# Editing a minibinder against an SCP2 domain

The target is an SCP2 domain-containing protein from a Deltaproteobacteria bacterium.

Target sequence: MKFNNAKEVFERMPESFDSEAAEGVNVVYQFNINDATPADYTVKIKDGALEVSAGVHENPTLNLSMSEENWLKLVEGKLNPAMAFMSGKIKAKGDLFVAQKFGTYFKLS

Starting binder: SELEFLKILFEVLRLRNLYRLRNLVEEGVEEKGLDSEEDMEEIERIIGKRVDRLEEVRRRAKEGEDVEELIEEQEEIFDEIYDDLLEFIYGN

Computed backbone of the complex, before any changes:
């Protein structure tokens, strides 16, 4: 899937969201796409439901920070998440098990 | 079960290695001043050389065959990356 900017990715997340894969899940992902406008997005997943909004959550489960270019590469499958983490292209604060599960809540392609 | 335990262990050890390598890169780059585009490209090349092997090992471990062997193979691959990064960052 091809995207023009970070905002478009967040707006279109519901299109690929897999509510069955997210059953029993209760997490809040805080994304900072540091050179995008808006830069901050909250992605809440609770019991198979998805809520995406611009802004900063008071108490997220995990904070993820990266450039817009790297965000687009990740969602397009052009940047390996583990490589991005090891090389510092993604900065994560919080539970990395939670970070690794994010993609599993979305259907491929 | 023993298989479920081994799958969990595989992922725990993977995370430990991801943090170990991230810390090496962050500390080494700062200590040695390796912040040029060329330096970052070399770090990415070193890591990227083995990423496909890591992902293959992980997929096989999730399928549940030979997980003990795959844990060992994963550790070897991470050690290869670590040794090459250490040589690039501190051996120059």
């Amino acid at each position: 899937m091809k995207f023009n900017n970070a905002k478009e990715v967040f707006e279109r997340m519901p299109e690929s969201f897999d509510s069955e894969a997210a059953e029993g899940v209760n997490v809040v992902y805080q994304f900072n796409i540091n050179d995008a406008t808006p830069a901050d997005y909250t992605v809440k997943i609770k019991d198979g439901a998805l809520e995406v909004s611009a802004g900063v959550h008071e108490n997220p489960t995990l904070n993820l920070s990266m450039s817009e270019e790297n965000w687009l590469k990740l969602v397009e499958g052009k940047l390996n998440p583990a490589m991005a983490f090891m090389s510092g292209k993604i900065k994560a604060k919080g539970d990395l098990f939670v970070a690794q599960k994010f993609g599993t809540y979305f259907k491929l392609s | 079960s023993e298989l479920e335990f081994l799958k969990i262990l595989f992922e725990v050890l993977r995370l430990r290695n991801l943090y170990r390598l991230r810390n090496l890169v962050e500390e080494g780059v700062e200590e040695k001043g390796l912040d040029s585009e060329e330096d970052m490209e070399e770090i990415e090349r070193i890591i990227g050389k083995r990423v496909d092997r890591l992902e293959e090992v992980r997929r096989r471990a999730k399928e549940g065959e030979d997980v003990e062997e795959l844990i060992e193979e994963q550790e070897e691959i991470f050690d290869e990356i670590y040794d090459d990064l250490l040589e690039f960052i501190y051996g120059n």

All structures and binding outcomes here are computed predictions; none is measured.

## The target's Asn80 and nearby side chains

Q: Binder Glu55, on helix 2, hydrogen-bonds to target Asn80. What does E55K do to predicted affinity, compared with the template, our best design so far?

A: It lowers it. Lys55 only grazes Asn80, and the binder loses close contact between Glu44 and target Lys89, and between Val51 and Asn80. Lysine cannot accept a hydrogen bond, which may matter here.

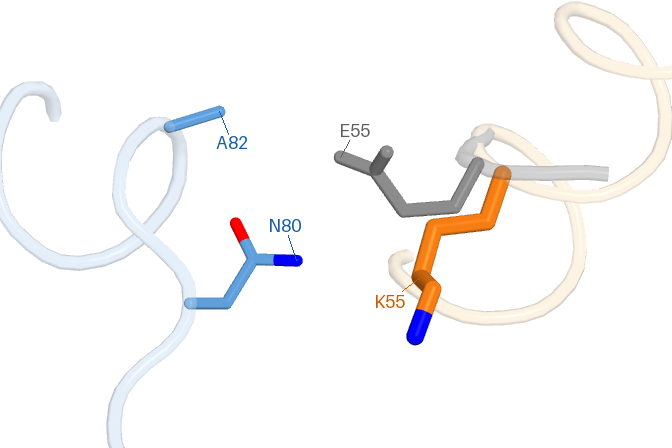
E55K near target Asn80 and Ala82, with the old side chain gray, the new one orange and target residues blue. Each close-up shows one of several predicted models, with close polar atoms joined by dashes; only those that persist from model to model count as bonds in the text.

Q: Binder Arg22, on helix 1, rests against target Phe85, and Val51, on helix 2, against Asn80 and Met83. Suppose we introduce R22L/V51H: what happens?

A: Predicted binding weakens sharply. The mutant has no reliable placement on the target, so we cannot read new contacts or blame either edit alone.

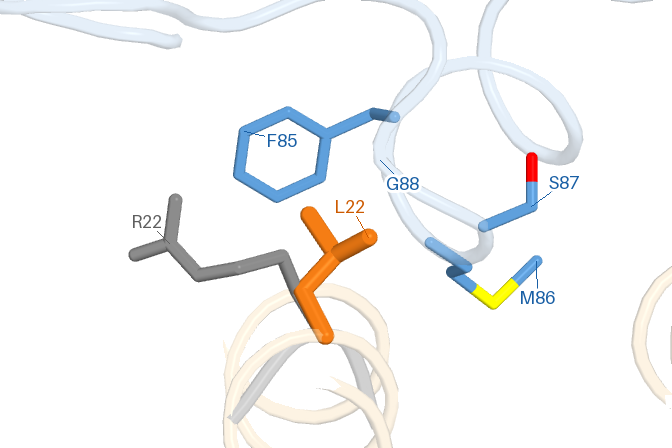
R22L, laid onto the template's pose, near target Phe85, Met86, Ser87 and Gly88.

Q: Binder Leu15, on helix 1, lies against target Leu96, Phe97 and Gln100, while Glu55 bonds to Asn80. Is L15Y/E55A better than the template, worse or the same?

A: Far worse, by prediction. Tyr15 still meets Leu96 and Phe97 and hydrogen-bonds to Gln100, but Ala55 has no lasting target contact. The lost Asn80 bond, the bulkier ring or both could be responsible.

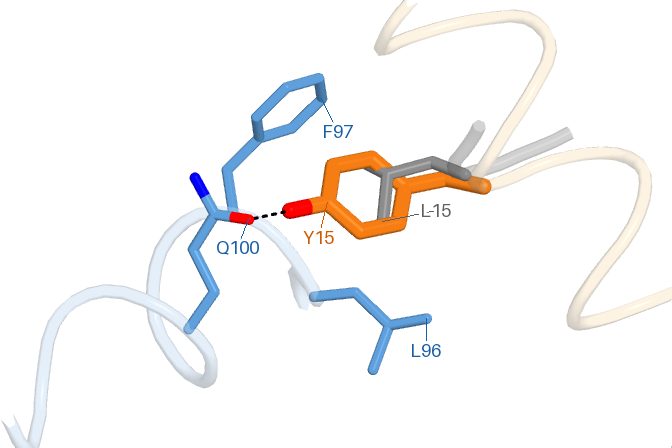
L15Y near target Leu96, Phe97 and Gln100.

Q: Return to the bond between binder Glu55 and target Asn80. Would you categorise E55Q as affinity-enhancing, affinity-reducing or affinity-neutral?

A: Affinity-reducing, in the model. Gln55 hardly reaches Asn80, and binder Glu44 loses its close contact with target Met83. Glutamine has nearly the same shape, so this result and the lysine one suggest that the negative carboxylate matters.

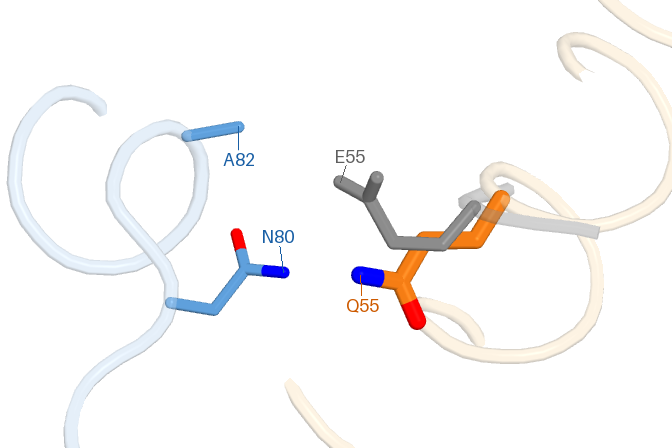
E55Q near target Asn80 and Ala82.

## Around the target's Gln100

Q: Binder Arg14, on helix 1, hydrogen-bonds to target Gln100. Does R14K leave affinity intact?

A: No, predicted affinity drops steeply, and the binding arrangement becomes uncertain. Positive charge alone seems insufficient: lysine lacks arginine's reach and its flat guanidinium group of hydrogen-bond donors.

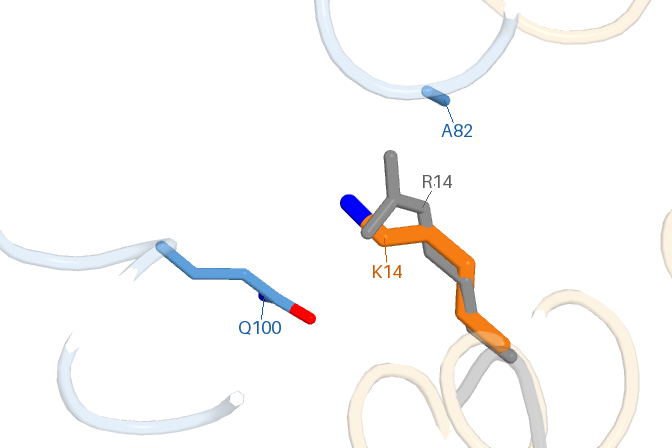
R14K near target Ala82 and Gln100.

Q: Tell me, what does R14L do to affinity, with a hydrophobic side chain replacing the arginine that bonds to target Gln100?

A: It lowers it greatly in the prediction, leaving no dependable model of the complex. Leucine's side chain cannot hydrogen-bond, which probably contributes.

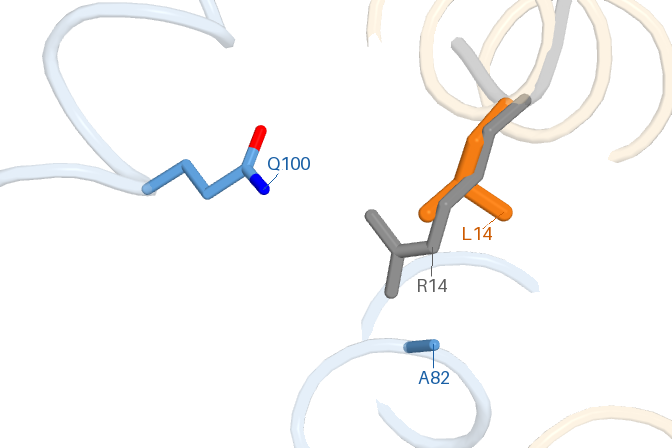
R14L near target Ala82 and Gln100.

## Along the faces of binder helices 1 and 2

Q: Binder Glu11 skims target Phe97 and Gln100, while Leu18 nestles against Ala82, Phe85 and Met86. Suppose we make E11H/L18T on helix 1: how would binding respond?

A: It is expected to weaken greatly, and the mutant cannot be positioned with confidence. Small, polar threonine plausibly suits that hydrophobic patch poorly, though the histidine may share the blame.

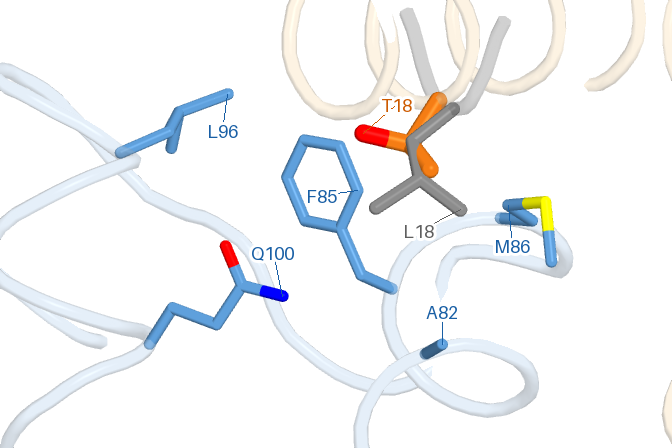
L18T near target Ala82, Phe85, Met86, Leu96 and Gln100.

Q: Binder Val12, on helix 1, brushes target Phe97. Glu44, on helix 2, contacts Met83 and forms a salt bridge with Lys89. Is V12P/E44A better, worse or the same?

A: Worse, the model says. Pro12 makes no sustained contact and Ala44 only grazes Met83, although binder Glu11 gains a hydrogen bond to Gln100. Losing the salt bridge could explain this, as could proline's tendency to disrupt helices.

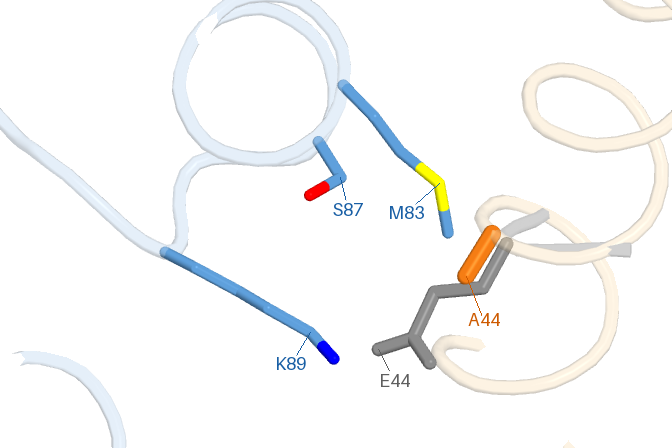
E44A near target Met83, Ser87 and Lys89.

Q: Binder Val51 sits against target Asn80 and Met83. How would you categorise V51Y?

A: Affinity-neutral, as computed. Tyr51 keeps those neighbours, adds Ala82 and Met86, and hydrogen-bonds to Asn80, while binder Glu11 and Val12 settle against Phe97. However, Glu55 loses its Asn80 bond and Glu44 its contact with Met83. Gains and losses may cancel, and the template stays.

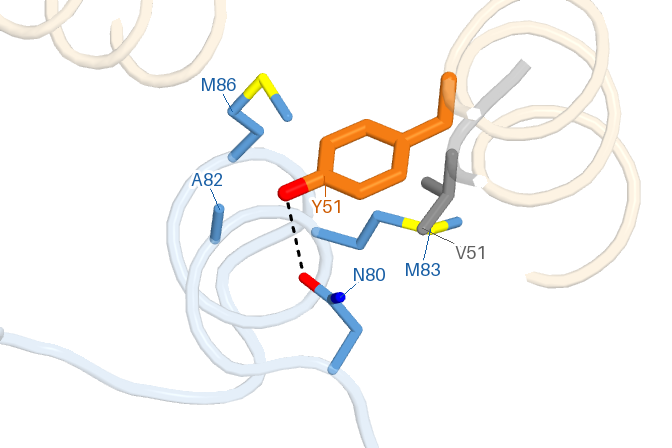
V51Y near target Asn80, Ala82, Met83 and Met86.

Q: Binder Val12 has only a glancing contact with target Phe97. Does V12A leave affinity intact?

A: Yes, predicted affinity is about the same. Ala12 also skims Phe97, suggesting that valine's extra bulk contributes little. The edit is not kept.

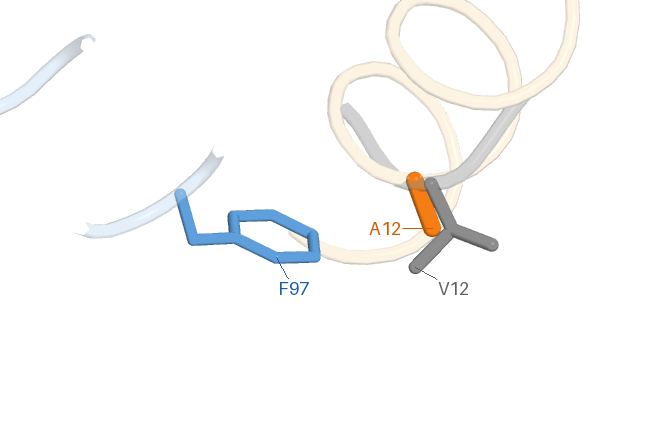
V12A near target Phe97.

Q: Consider again binder Arg14 and its bond to target Gln100. What does R14I do to affinity?

A: It lowers it sharply in the model, with no trustworthy placement. Lysine, leucine and isoleucine all fare alike, pointing to a need for arginine's particular length and bonding geometry.

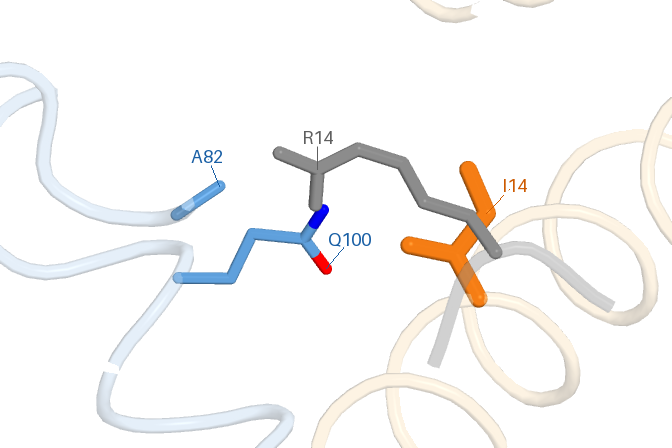
R14I near target Ala82 and Gln100.

Q: On helix 2, binder Glu55 bonds to target Asn80 and Arg58 lightly touches Gln100. What would happen with E55L/R58H?

A: Binding would probably weaken a great deal, and the modelled arrangement is unreliable. This fits the other losses of the Glu55 carboxylate, but we cannot separate out the histidine's effect.

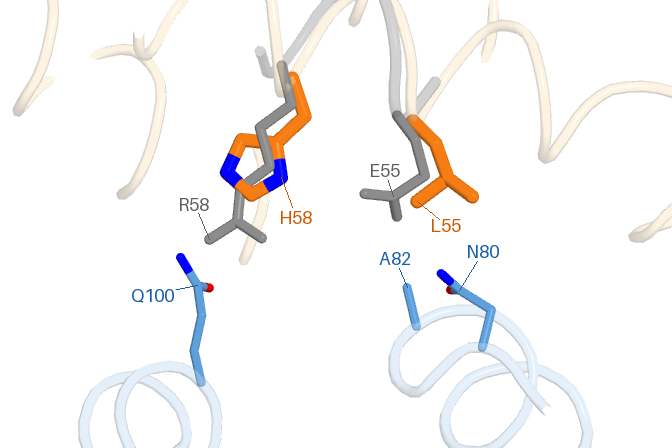
E55L/R58H near target Asn80, Ala82 and Gln100.

## Around the target's Phe85, Met86 and Ser87

Q: Binder Arg22 leans on target Phe85, and Met40, on helix 2, brushes Ser87. Is R22S/M40Q better, worse or the same?

A: Better, by prediction, and it becomes the template. Ser22 still meets Phe85, Gln40 still brushes Ser87, and binder Ile43 now rests against Ser87. A smaller residue at 22 may let the helices seat more closely, but neither edit is tested alone.

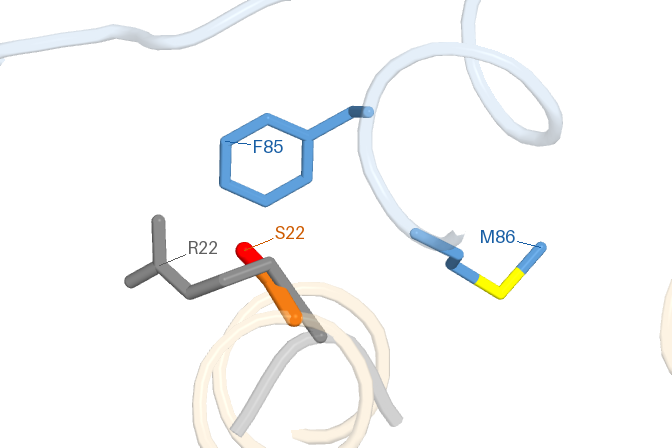
R22S near target Phe85 and Met86.

Q: Binder Leu21, on helix 1, lies against target Met86. Where do you place L21V: enhancing, reducing or neutral?

A: It is predicted to enhance affinity, and we carry it forward. Val21 keeps the Met86 contact. A shorter hydrophobic side chain may fit more comfortably, though the contacts do not explain the gain.

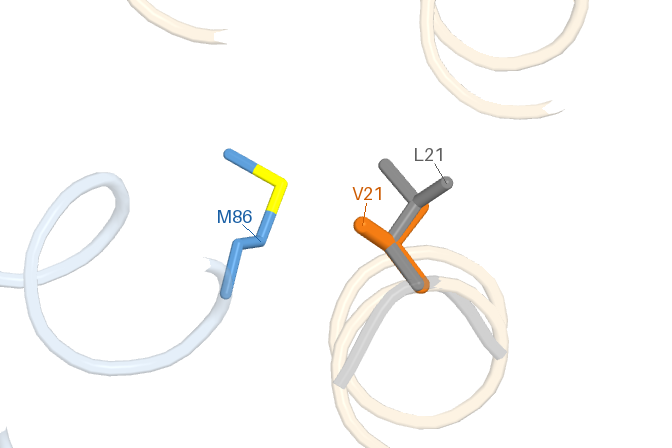
L21V near target Met86.

## Toward the target's Leu96 and Gln100

Q: Binder Arg58 just reaches target Gln100. Does R58Y leave affinity intact?

A: Yes, computed affinity hardly changes. Tyr58 touches Gln100 just as lightly, and binder Glu55 gains close contact with Asn80. This position appears tolerant, and the template keeps arginine.

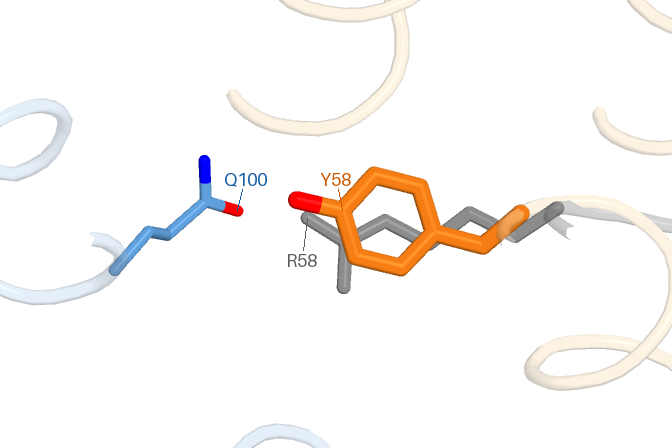
R58Y near target Gln100.

Q: Binder Leu18 fits against target Ala82, Phe85 and Met86. What does L18W do to affinity?

A: It lowers it, in the prediction. Trp18 additionally reaches Pro81 and Leu96, binder Val12 meets Phe97, and Ser22 hydrogen-bonds to the Phe85 backbone. Yet on helix 2, Val51 loses close contact with Asn80 and Met83, and Glu44 with Lys89. The large ring may wedge that helix away.

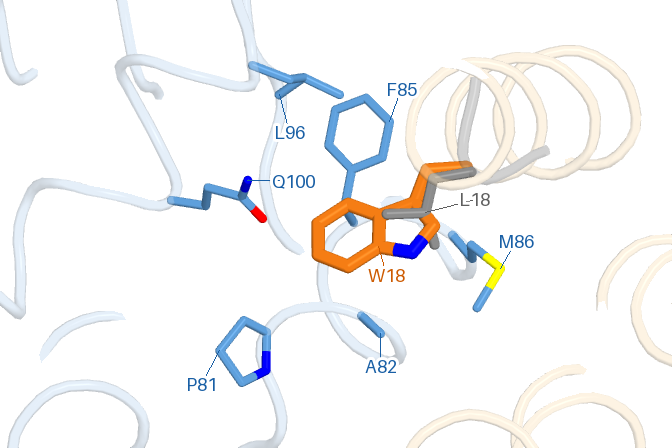
L18W near target Pro81, Ala82, Phe85, Met86, Leu96 and Gln100.

Q: Binder Tyr19, on helix 1, contacts target Phe85 and Leu96 and hydrogen-bonds to the Gly94 backbone. Suppose we introduce Y19Q: what follows?

A: Binding would likely improve, and this mutant becomes the template. Gln19 keeps only the Leu96 contact, but binder Glu11 and Arg58 gain hydrogen bonds to Gln100. Removing the ring may let the binder settle toward that residue.

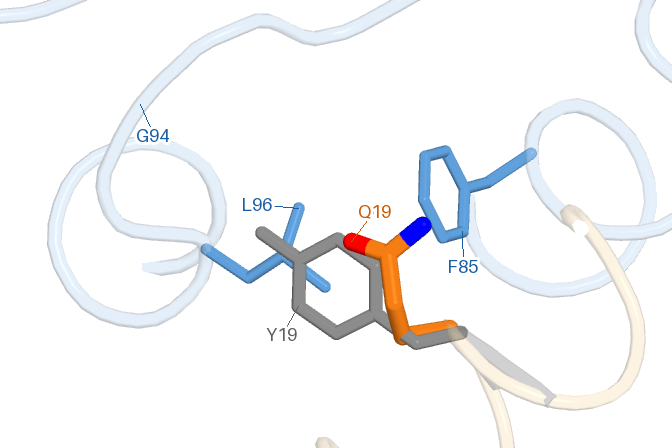
Y19Q near target Phe85, Gly94 and Leu96.

## Binder helix 3

Q: Binder Glu75 makes no persistent contact with the target. Is E75Q better, worse or the same?

A: About the same, as modelled, so it is not adopted. Gln75 also stays clear of the target, which probably makes the charge here unimportant.

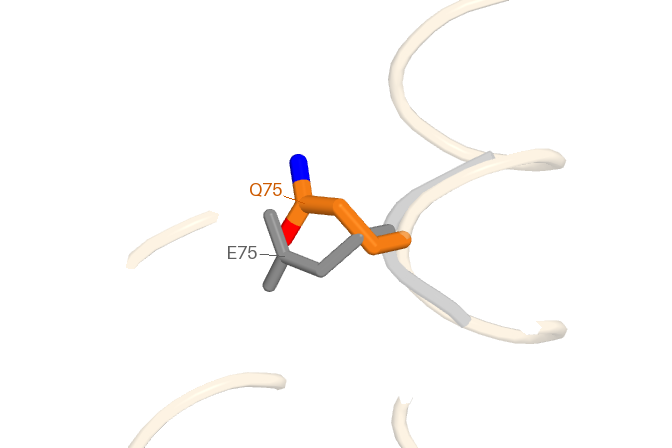
E75Q, with no target residue close enough to show.

## What this target wants

The best design carries Y19Q/L21V/R22S/M40Q. It is predicted to bind far better than the start, with a confidently modelled interface.

Final binder: SELEFLKILFEVLRLRNLQRVSNLVEEGVEEKGLDSEEDQEEIERIIGKRVDRLEEVRRRAKEGEDVEELIEEQEEIFDEIYDDLLEFIYGN

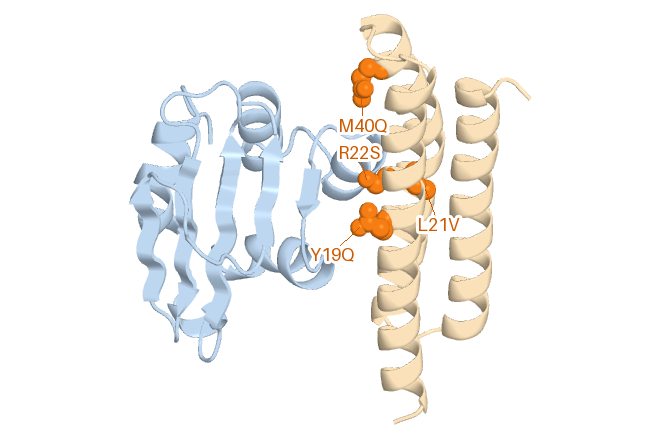
The final complex, with the target pale blue, the binder pale orange and side chains changed from the start as orange spheres.

The predictions favor a hydrophobic centre of moderate-sized side chains. Binder Leu15 covers target Leu96 and Phe97, Leu18 covers Ala82, Phe85 and Met86, and Ile47 and Val51 lie against Met83. Val21 and the binder's Phe78 also meet Met86.

Around that centre, they favor specific polar partners: arginine at binder position 14 for target Gln100, glutamate at 55 for Asn80 and, less certainly, glutamate at 44 for Lys89. In the final model, binder Glu11 and Arg58 also bond to Gln100, and Gln40 to the Ser87 backbone.

Along helix 1, they favor trimming: glutamine at 19, valine at 21 and serine at 22, the last supported only together with Gln40. They argue against replacing Arg14 or Glu55, even conservatively, and against adding bulk simply to touch more of the target. Tryptophan at 18 and tyrosine at 51 both reach further, yet cost contacts elsewhere and bring no predicted gain.